# Mutational analysis of an antibody Fv designed against a HicA family toxin

The target is a HicA family toxin of a type II toxin-antitoxin system.

Target sequence: MSTSEFIEEVKKLGYKVRWSHKNVSKRKTKIQLFPSGKKQPIAWVFTNEMNSMRSLGVDNDLFELLVTYSLTPINQRGVT

Starting Fv, with heavy (HC) and light (LC) chains each numbered sequentially: VH: EVQLVESGGGLVQPGGSLRLSCAASGFTVSDYEMHWVRQAPGKGLEWVAGIRPSKGATYYADSVKGRFTISADTSKNTAYLQMNSLRAEDTAVYYCARNSSEIPDVIAYWGQGTLVTVSS VL: DIQMTQSPSSLSASVGDRVTITCRASQDITFRLAWYQQKPGKAPKLLISWADILDSGVPSRFSGSGSGTDFTLTISSLQPEDFATYYCQQFYSNPRTFGQGTKVEIK

Folding the sequences together gives this model.
């Protein structure tokens, strides 16, 4: 699953997406997912790290997307 | 720091050819998607071509397909646009651009542009 | 090819005004839309991706909305530095296509 496909699928489920940059020199990015109208994220995942995701009681559809993306090899997630 | 520097623009006769270069620094060209976007004087933006060097994939706008060729040389960290059979409507500033690493498929970095004028 | 139609082509506004620019796609592009700002003699600058995600460093007075075919860029309180031309761009399919632009001018 590419990063673009992941963003599209989570937005289709109604989640808001935000980026959080942690390591500017390595351009590491955390994607945070918010339920509509909420200020606290329910999940997040690193775009450039394997098996690096967190979730807080998410439903099955979102959990499956998070797992699928986090298990995707870095070089298969997009143009980088 | 990401930088893109275009060169090779100039005045050319209809039917002529030019090769534009885009020297990249601060990143490795083969790790990203590179694009050419043009803007005719006083007009809007028009996407021209894109390349994914890691996948060997190239893409073209219909207006340039068969006349223009996008390529990349990873040893020189440079992207190219070979423009053949040039027409007056190809007159534009040509921008080299790169996608975002964080927001895939989105063009995020742009060069300064190089002017191509096709005129008798 | 997917055609992108912006409205209006130009507008005049004063500092502090709320400005709304629309972009319509000729087919469903889901959320795959970006907004760019361009000032004379300069390269375009990315403002918004995925219809509503602000690029880093973009002021919060800019916002995007929409999905499918109808999209909106809003500037909640226009500032002097916001007088520019704005383009929408679809990245749903190649060829990527831009709207014709909306010029925002000083009233």
């Amino acid at each position: 699953m590419s990063t673009s496909e992941f963003i599209e699928e989570v937005k289709k489920l109604g989640y808001k997406v935000r980026w959080s940059h942690k390591n500017v020199s390595k351009r590491k990015t955390k994607i945070q997912l918010f339920p509509s109208g909420k200020k606290q994220p329910i999940a997040w995942v690193f775009t450039n790290e394997m098996n690096s995701m967190r979730s807080l009681g998410v439903d099955n559809d979102l959990f499956e997307l998070l797992v699928t993306y986090s298990l995707t090899p870095i070089n298969q997630r997009g143009v980088t | 720091e990401v930088q893109l520097v275009e060169s090779g623009g100039g005045l050319v006769q209809p039917g002529g050819s030019l090769r534009l270069s885009c020297a990249a620094s601060g990143f490795t060209v083969s790790d990203y998607e590179m694009h050419w976007v043009r803007q005719a004087p006083g007009k809007g933006l028009e996407w021209v071509a894109g390349i994914r060097p890691s996948k060997g994939a190239t893409y073209y706008a219909d207006s340039v397909k068969g006349r223009f060729t996008i390529s990349a040389d990873t040893s020189k960290n440079t992207a190219y646009l070979q423009m053949n059979s040039l027409r007056a409507e190809d007159t534009a500033v040509y921008y080299c651009a790169r996608n975002s690493s964080e927001i895939p498929d989105v063009i995020a970095y742009w060069g300064q542009g190089t002017l191509v004028t096709v005129s008798s | 090819d997917i055609q992108m139609t912006q409205s209006p082509s130009s507008l005049s506004a004063s500092v502090g005004d709320r400005v709304t620019i629309t972009c319509r796609a000729s087919q469903d592009i889901t959320f795959r839309l970006a907004w760019y700002q361009q000032k004379p003699g300069k390269a375009p600058k990315l403002l918004i991706s995925w219809a509503d995600i602000l690029d880093s460093g973009v002021p919060s007075r800019f916002s995007g909305s929409g999905s499918g075919t109808d999209f909106t860029l809003t500037i909640s309180s226009l500032q002097p530095e916001d007088f520019a031309t704005y383009y929408c761009q679809q990245f749903y399919s190649n060829p990527r296509t831009f709207g014709q632009g909306t010029k925002v001018e000083i009233k």

All structures and binding effects described here are computed predictions rather than measurements.

## 1. LC Phe31 to Tyr

LC Phe31, in CDR-L1, rests against target Lys11 and Lys12. The Tyr mutant should bind less tightly than the starting Fv, which remains the working design. No reliable binding pose emerges, so the cause is uncertain, but the added hydroxyl may sit poorly against the hydrocarbon stems of the lysines.

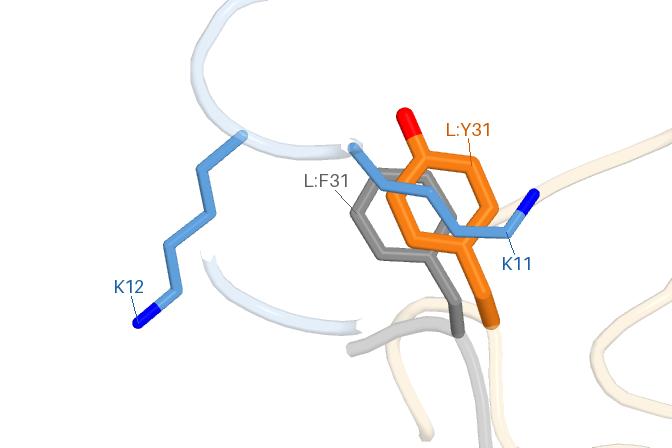
LC Phe31 to Tyr beside target Lys11 and Lys12, with the old side chain gray, the new one orange and target residues blue. Throughout, dashed lines are the polar contacts of just the one model drawn; the text counts only contacts that most of the models share.

## 2. HC Tyr32 to His

HC Tyr32, in CDR-H1, has no persistent contact with the target. Modeled as His, it appears to enhance binding, and this mutant becomes the working design. His32 makes no lasting contact either, but HC Pro104 now meets target Ser4 and Trp19. The smaller ring may act indirectly, by letting CDR-H3 settle closer.

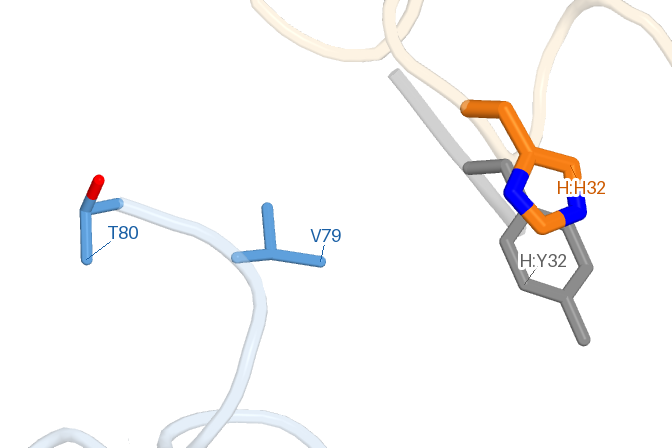
HC Tyr32 to His, with target Val79 and Thr80.

## 3. HC Pro104 to Leu

HC Pro104, in CDR-H3, nestles among target Thr3, Ser4, Ile7 and Trp19. Against the working design, the Leu mutant loses heavily on predicted affinity and is dropped. It cannot be placed with confidence. Leucine is also hydrophobic, but probably lacks the compact shape and backbone restraint that suit this site.

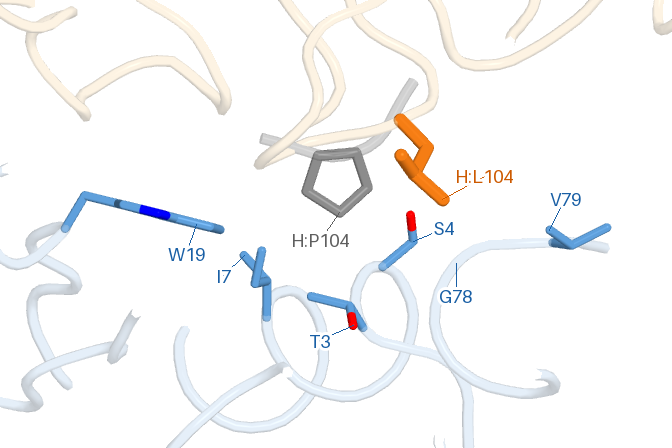
HC Pro104 to Leu, overlaid on the earlier pose near target Thr3, Ser4, Ile7 and Trp19.

## 4. HC Glu102 to Ile and LC Phe31 to Glu

HC Glu102, in CDR-H3, lies against target Trp19 and Thr29, while LC Phe31 covers target Lys11 and Lys12. For the Ile and Glu pair, predicted binding is much lower, and neither mutation is kept. The pose is uncertain and the two effects cannot be separated, although mutant 1 already suggests that LC position 31 is sensitive.

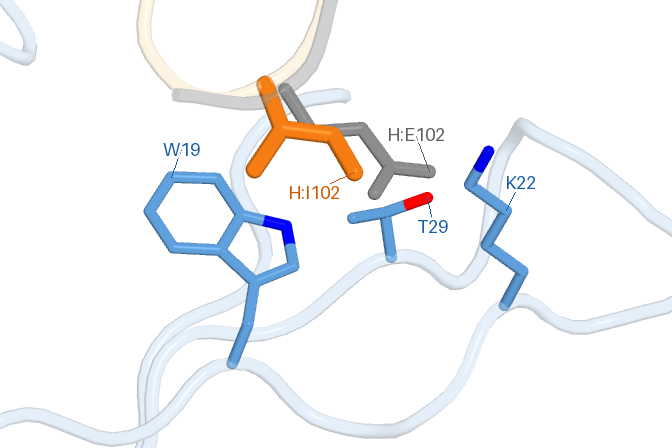
HC Glu102 to Ile, overlaid on the earlier pose near target Trp19, Lys22 and Thr29.

## 5. HC Asp105 to Gly

HC Asp105, in CDR-H3, hydrogen bonds to target Ser4. Here Gly sharply lowers computed binding, and Asp stays. No dependable complex is obtained. Glycine removes the carboxylate and may also loosen the loop, either of which could explain the loss.

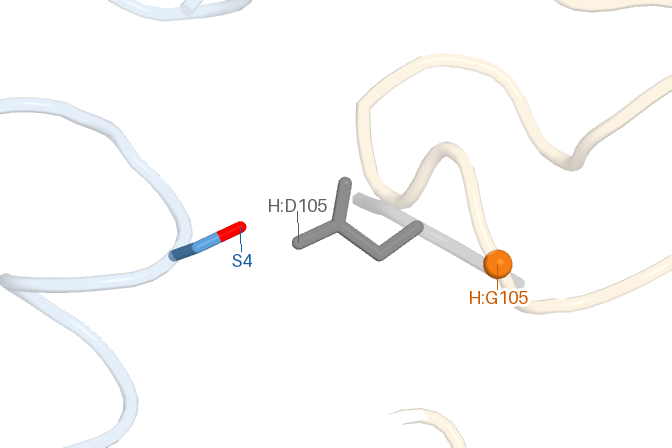
HC Asp105 to Gly, overlaid on the earlier pose near target Ser4.

## 6. HC Ile103 to Pro

HC Ile103, in CDR-H3, leans on target Trp19. The Pro mutant is expected to bind more tightly than the working design, and replaces it. Proline preserves the Trp19 contact, HC Glu102 gains a hydrogen bond to target Thr47, and LC Trp50 loses contact with target Lys11. The ring plausibly stiffens the loop while still offering the indole a nonpolar surface.

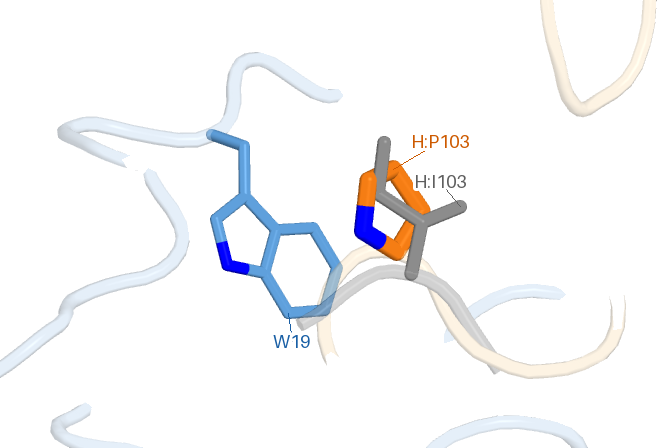
HC Ile103 to Pro, with target Trp19.

## 7. HC Pro103 to Asn and LC Asp55 to Thr

HC Pro103 touches target Trp19, whereas LC Asp55, in CDR-L2, has no stable target partner. When Asn and Thr are modeled together, they appear to impair binding, and both are discarded. Asn103 still touches Trp19, and Thr55 remains unengaged. HC Pro104 trades target Ser4 and Ile7 for Gly78 and Val79, HC Arg52 meets target Val79, and HC Glu102 loses its bond to target Thr47. This suggests that the loop shifts without Pro103, though neither mutation is tested alone.

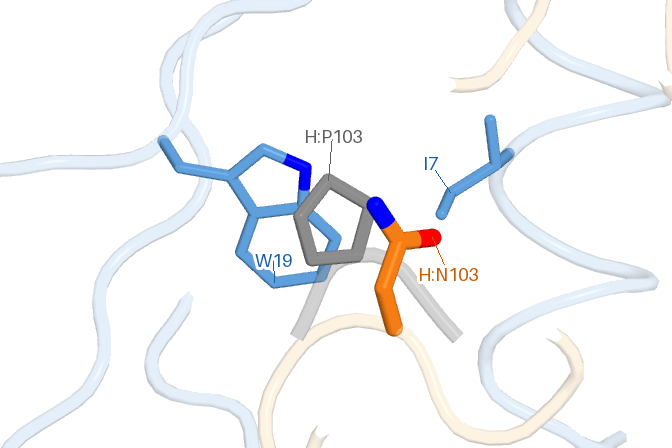
HC Pro103 to Asn, with target Ile7 and Trp19.

## 8. LC Thr30 to Arg and LC Arg32 to Asn

Both CDR-L1 residues engage target Glu8, Thr30 through packing and a hydrogen bond, and Arg32 through a salt bridge. The double mutant falls far behind the working design in predicted affinity and is set aside. Its pose is unresolved. Loss of the salt bridge is a plausible cause, with an arginine two positions away apparently unable to compensate.

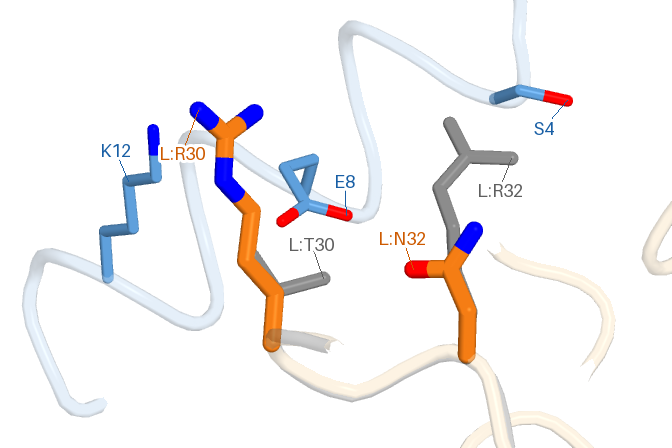
LC Thr30 to Arg and LC Arg32 to Asn, overlaid on the earlier pose near target Ser4, Glu8 and Lys12.

## 9. HC Arg52 to Phe and LC Asp55 to Thr

HC Arg52, in CDR-H2, only grazes target Val79 and Thr80, and LC Asp55 makes no consistent contact. For Phe and Thr together, predicted binding is about steady, so the working design stands. Neither new residue engages the target persistently, suggesting that both positions are peripheral. This also makes HC Asn103 the likelier cause of the loss in mutant 7.

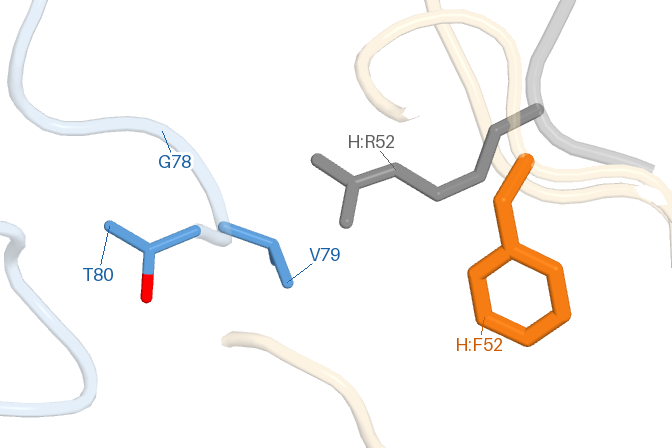
HC Arg52 to Phe, with target Gly78, Val79 and Thr80.

## 10. HC Glu102 to Ser and LC Ile53 to Asp

HC Glu102 contacts target Trp19 and Thr29 and hydrogen bonds to Thr47, while LC Ile53, in CDR-L2, touches target Val17. Here Ser and Asp together raise predicted binding, and both enter the working design.

HC Ser102 keeps the Trp19 contact and hydrogen bonds to the backbone of target His21 and Asn23. LC Asp53 forms salt bridges with target Arg18 and Lys22. Elsewhere, HC Ser100 and Tyr109 engage target Asn23, LC Trp50 regains target Lys11, and LC Thr30 loses its hydrogen bond to target Glu8. The small serine probably lets the target loop approach, while the aspartate complements a basic patch, but their separate contributions are unknown.

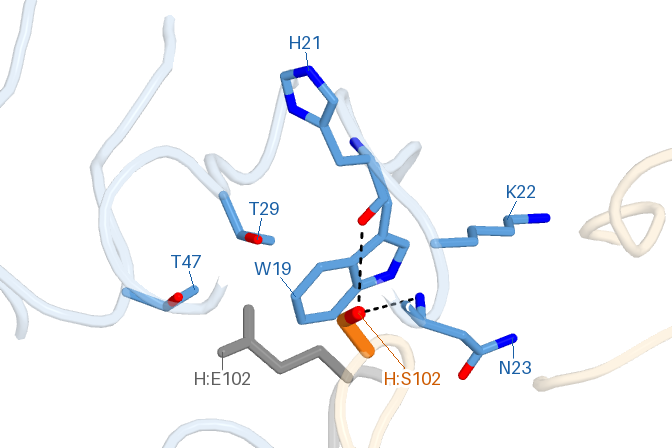
HC Glu102 to Ser, with target Trp19, His21, Lys22, Asn23, Thr29 and Thr47.

## 11. HC Pro104 to Tyr

HC Pro104 still sits between target Trp19 and the helix bearing Thr3, Ser4 and Ile7. The Tyr mutant is predicted to bind far less tightly than the working design and is not retained. It yields no convincing pose. As with leucine, extra bulk and a freer backbone are the likely problems.

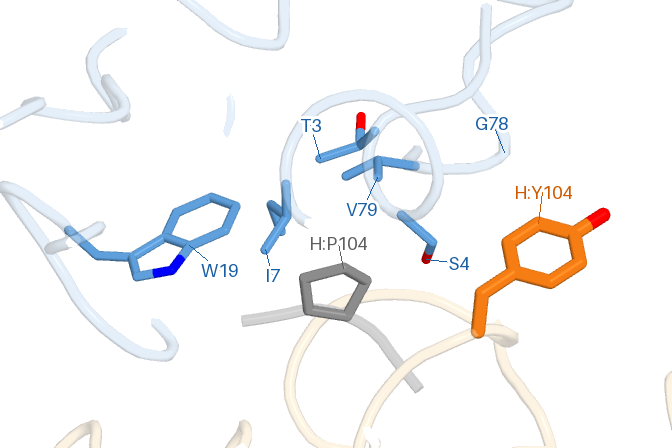
HC Pro104 to Tyr, overlaid on the earlier pose near target Thr3, Ser4, Ile7 and Trp19.

## 12. HC Tyr109 to Leu

HC Tyr109, at the end of CDR-H3, touches and hydrogen bonds to target Asn23. The modeled change to Leu appears to leave binding essentially unaffected, and the working design keeps Tyr. Leu109 has no regular target contact, so the tyrosine's interactions seem dispensable, perhaps because HC Ser100 and Ser102 also reach Asn23.

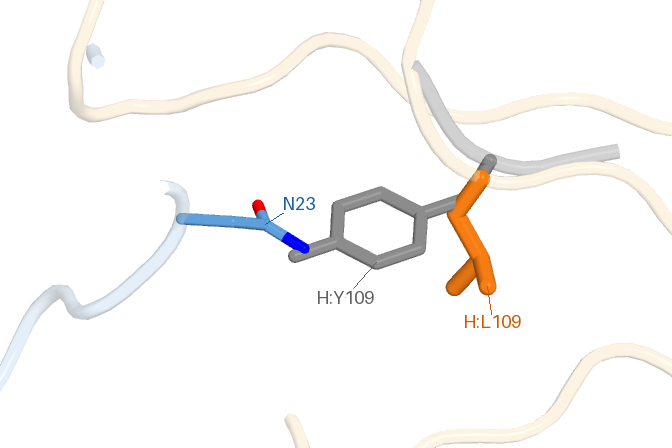
HC Tyr109 to Leu, with target Asn23.

## 13. HC Asp105 to Asn

HC Asp105 hydrogen bonds to target Ser4, near the start of a helix. Against the working design, the Asn mutant loses by a wide margin on computed affinity and is rejected. Asn105 keeps that bond and also touches target Val79. LC Thr30 recovers its bond to target Glu8, while LC Asp52 loses its salt bridge to target Lys16. These shifts hardly explain so large a drop. Together with the Gly result, it suggests that the negative charge matters, possibly by complementing the positive end of the helix dipole.

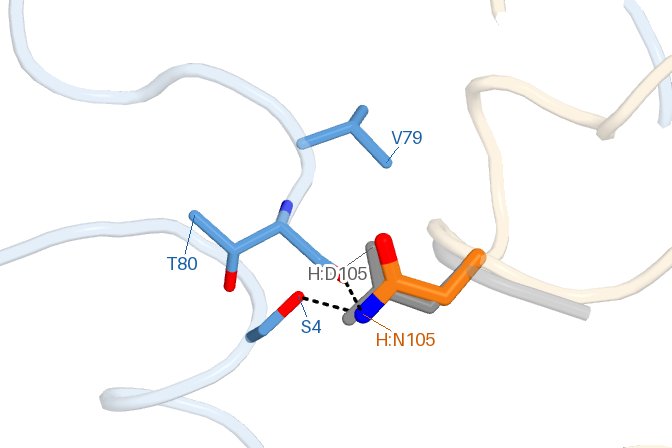
HC Asp105 to Asn, with target Ser4, Val79 and Thr80.

## 14. HC Pro104 to Gln

Gln replaces the HC Pro104 ring that contacts target Thr3, Ser4, Ile7 and Trp19. For this mutant, predicted binding is much lower, and Pro remains. The complex cannot be modeled reliably. Aliphatic, aromatic and polar replacements all fare poorly, pointing to a need for proline's small, rigid shape.

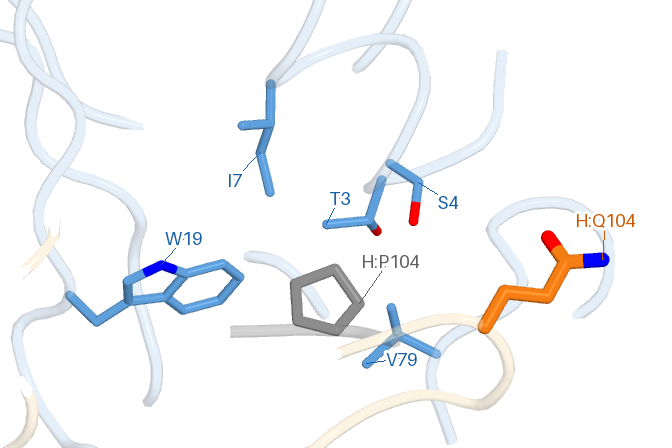
HC Pro104 to Gln, overlaid on the earlier pose near target Thr3, Ser4, Ile7 and Trp19.

## 15. HC Pro103 to Glu and LC Asp53 to Trp

HC Pro103 rests on target Trp19 and Lys22, and LC Asp53 pairs with target Arg18 and Lys22. Here Glu and Trp together greatly lower predicted binding, and neither is adopted. Without a trustworthy pose the reason is tentative, but lost loop rigidity, lost salt bridges or the bulk of tryptophan could each contribute.

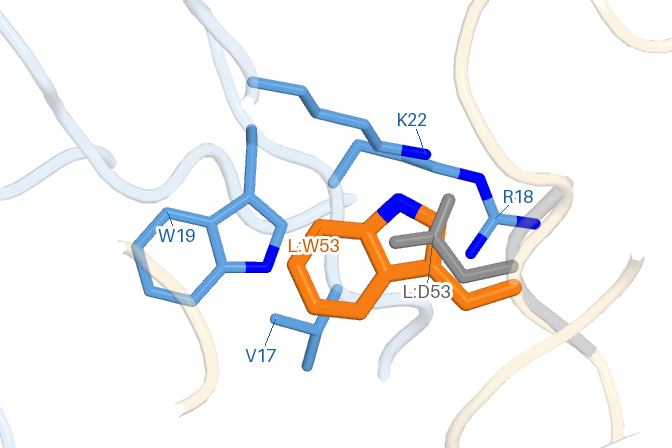
LC Asp53 to Trp, overlaid on the earlier pose near target Val17, Arg18, Trp19 and Lys22.

## Final design and target preferences

The best design is mutant 10, which carries HC Tyr32 to His, HC Glu102 to Ser, HC Ile103 to Pro and LC Ile53 to Asp. It is predicted to bind far better than the starting Fv, and its interface is modeled with confidence.

Final sequence: VH: EVQLVESGGGLVQPGGSLRLSCAASGFTVSDHEMHWVRQAPGKGLEWVAGIRPSKGATYYADSVKGRFTISADTSKNTAYLQMNSLRAEDTAVYYCARNSSSPPDVIAYWGQGTLVTVSS VL: DIQMTQSPSSLSASVGDRVTITCRASQDITFRLAWYQQKPGKAPKLLISWADDLDSGVPSRFSGSGSGTDFTLTISSLQPEDFATYYCQQFYSNPRTFGQGTKVEIK

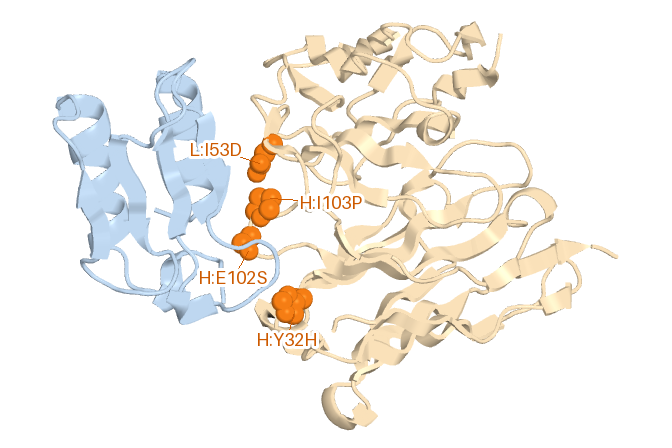
The final complex, with the target pale blue, the binder pale orange and side chains that differ from the start as orange spheres.

In CDR-H3, the predictions favor compact, rigid residues against target Trp19 and the neighboring helix, namely Pro at HC 103 and 104, followed by a charged Asp at HC 105 beside target Ser4. His at HC 32 seems to help indirectly. A small, polar Ser at HC 102 and an acidic Asp at LC 53 are favored as a pair, the former bonding to target loop backbone and the latter joining LC Asp52 against target Lys11, Lys16, Arg18 and Lys22.

Along the target helix, the favored design retains Phe at LC 31, a positive Arg at LC 32 opposite target Glu8, and the untested LC Trp50. HC 52, HC 109 and LC 55 appear more permissive. The predictions argue against enlarging HC 104, neutralizing HC 105, making LC 31 more polar, or giving up the light chain's salt bridges.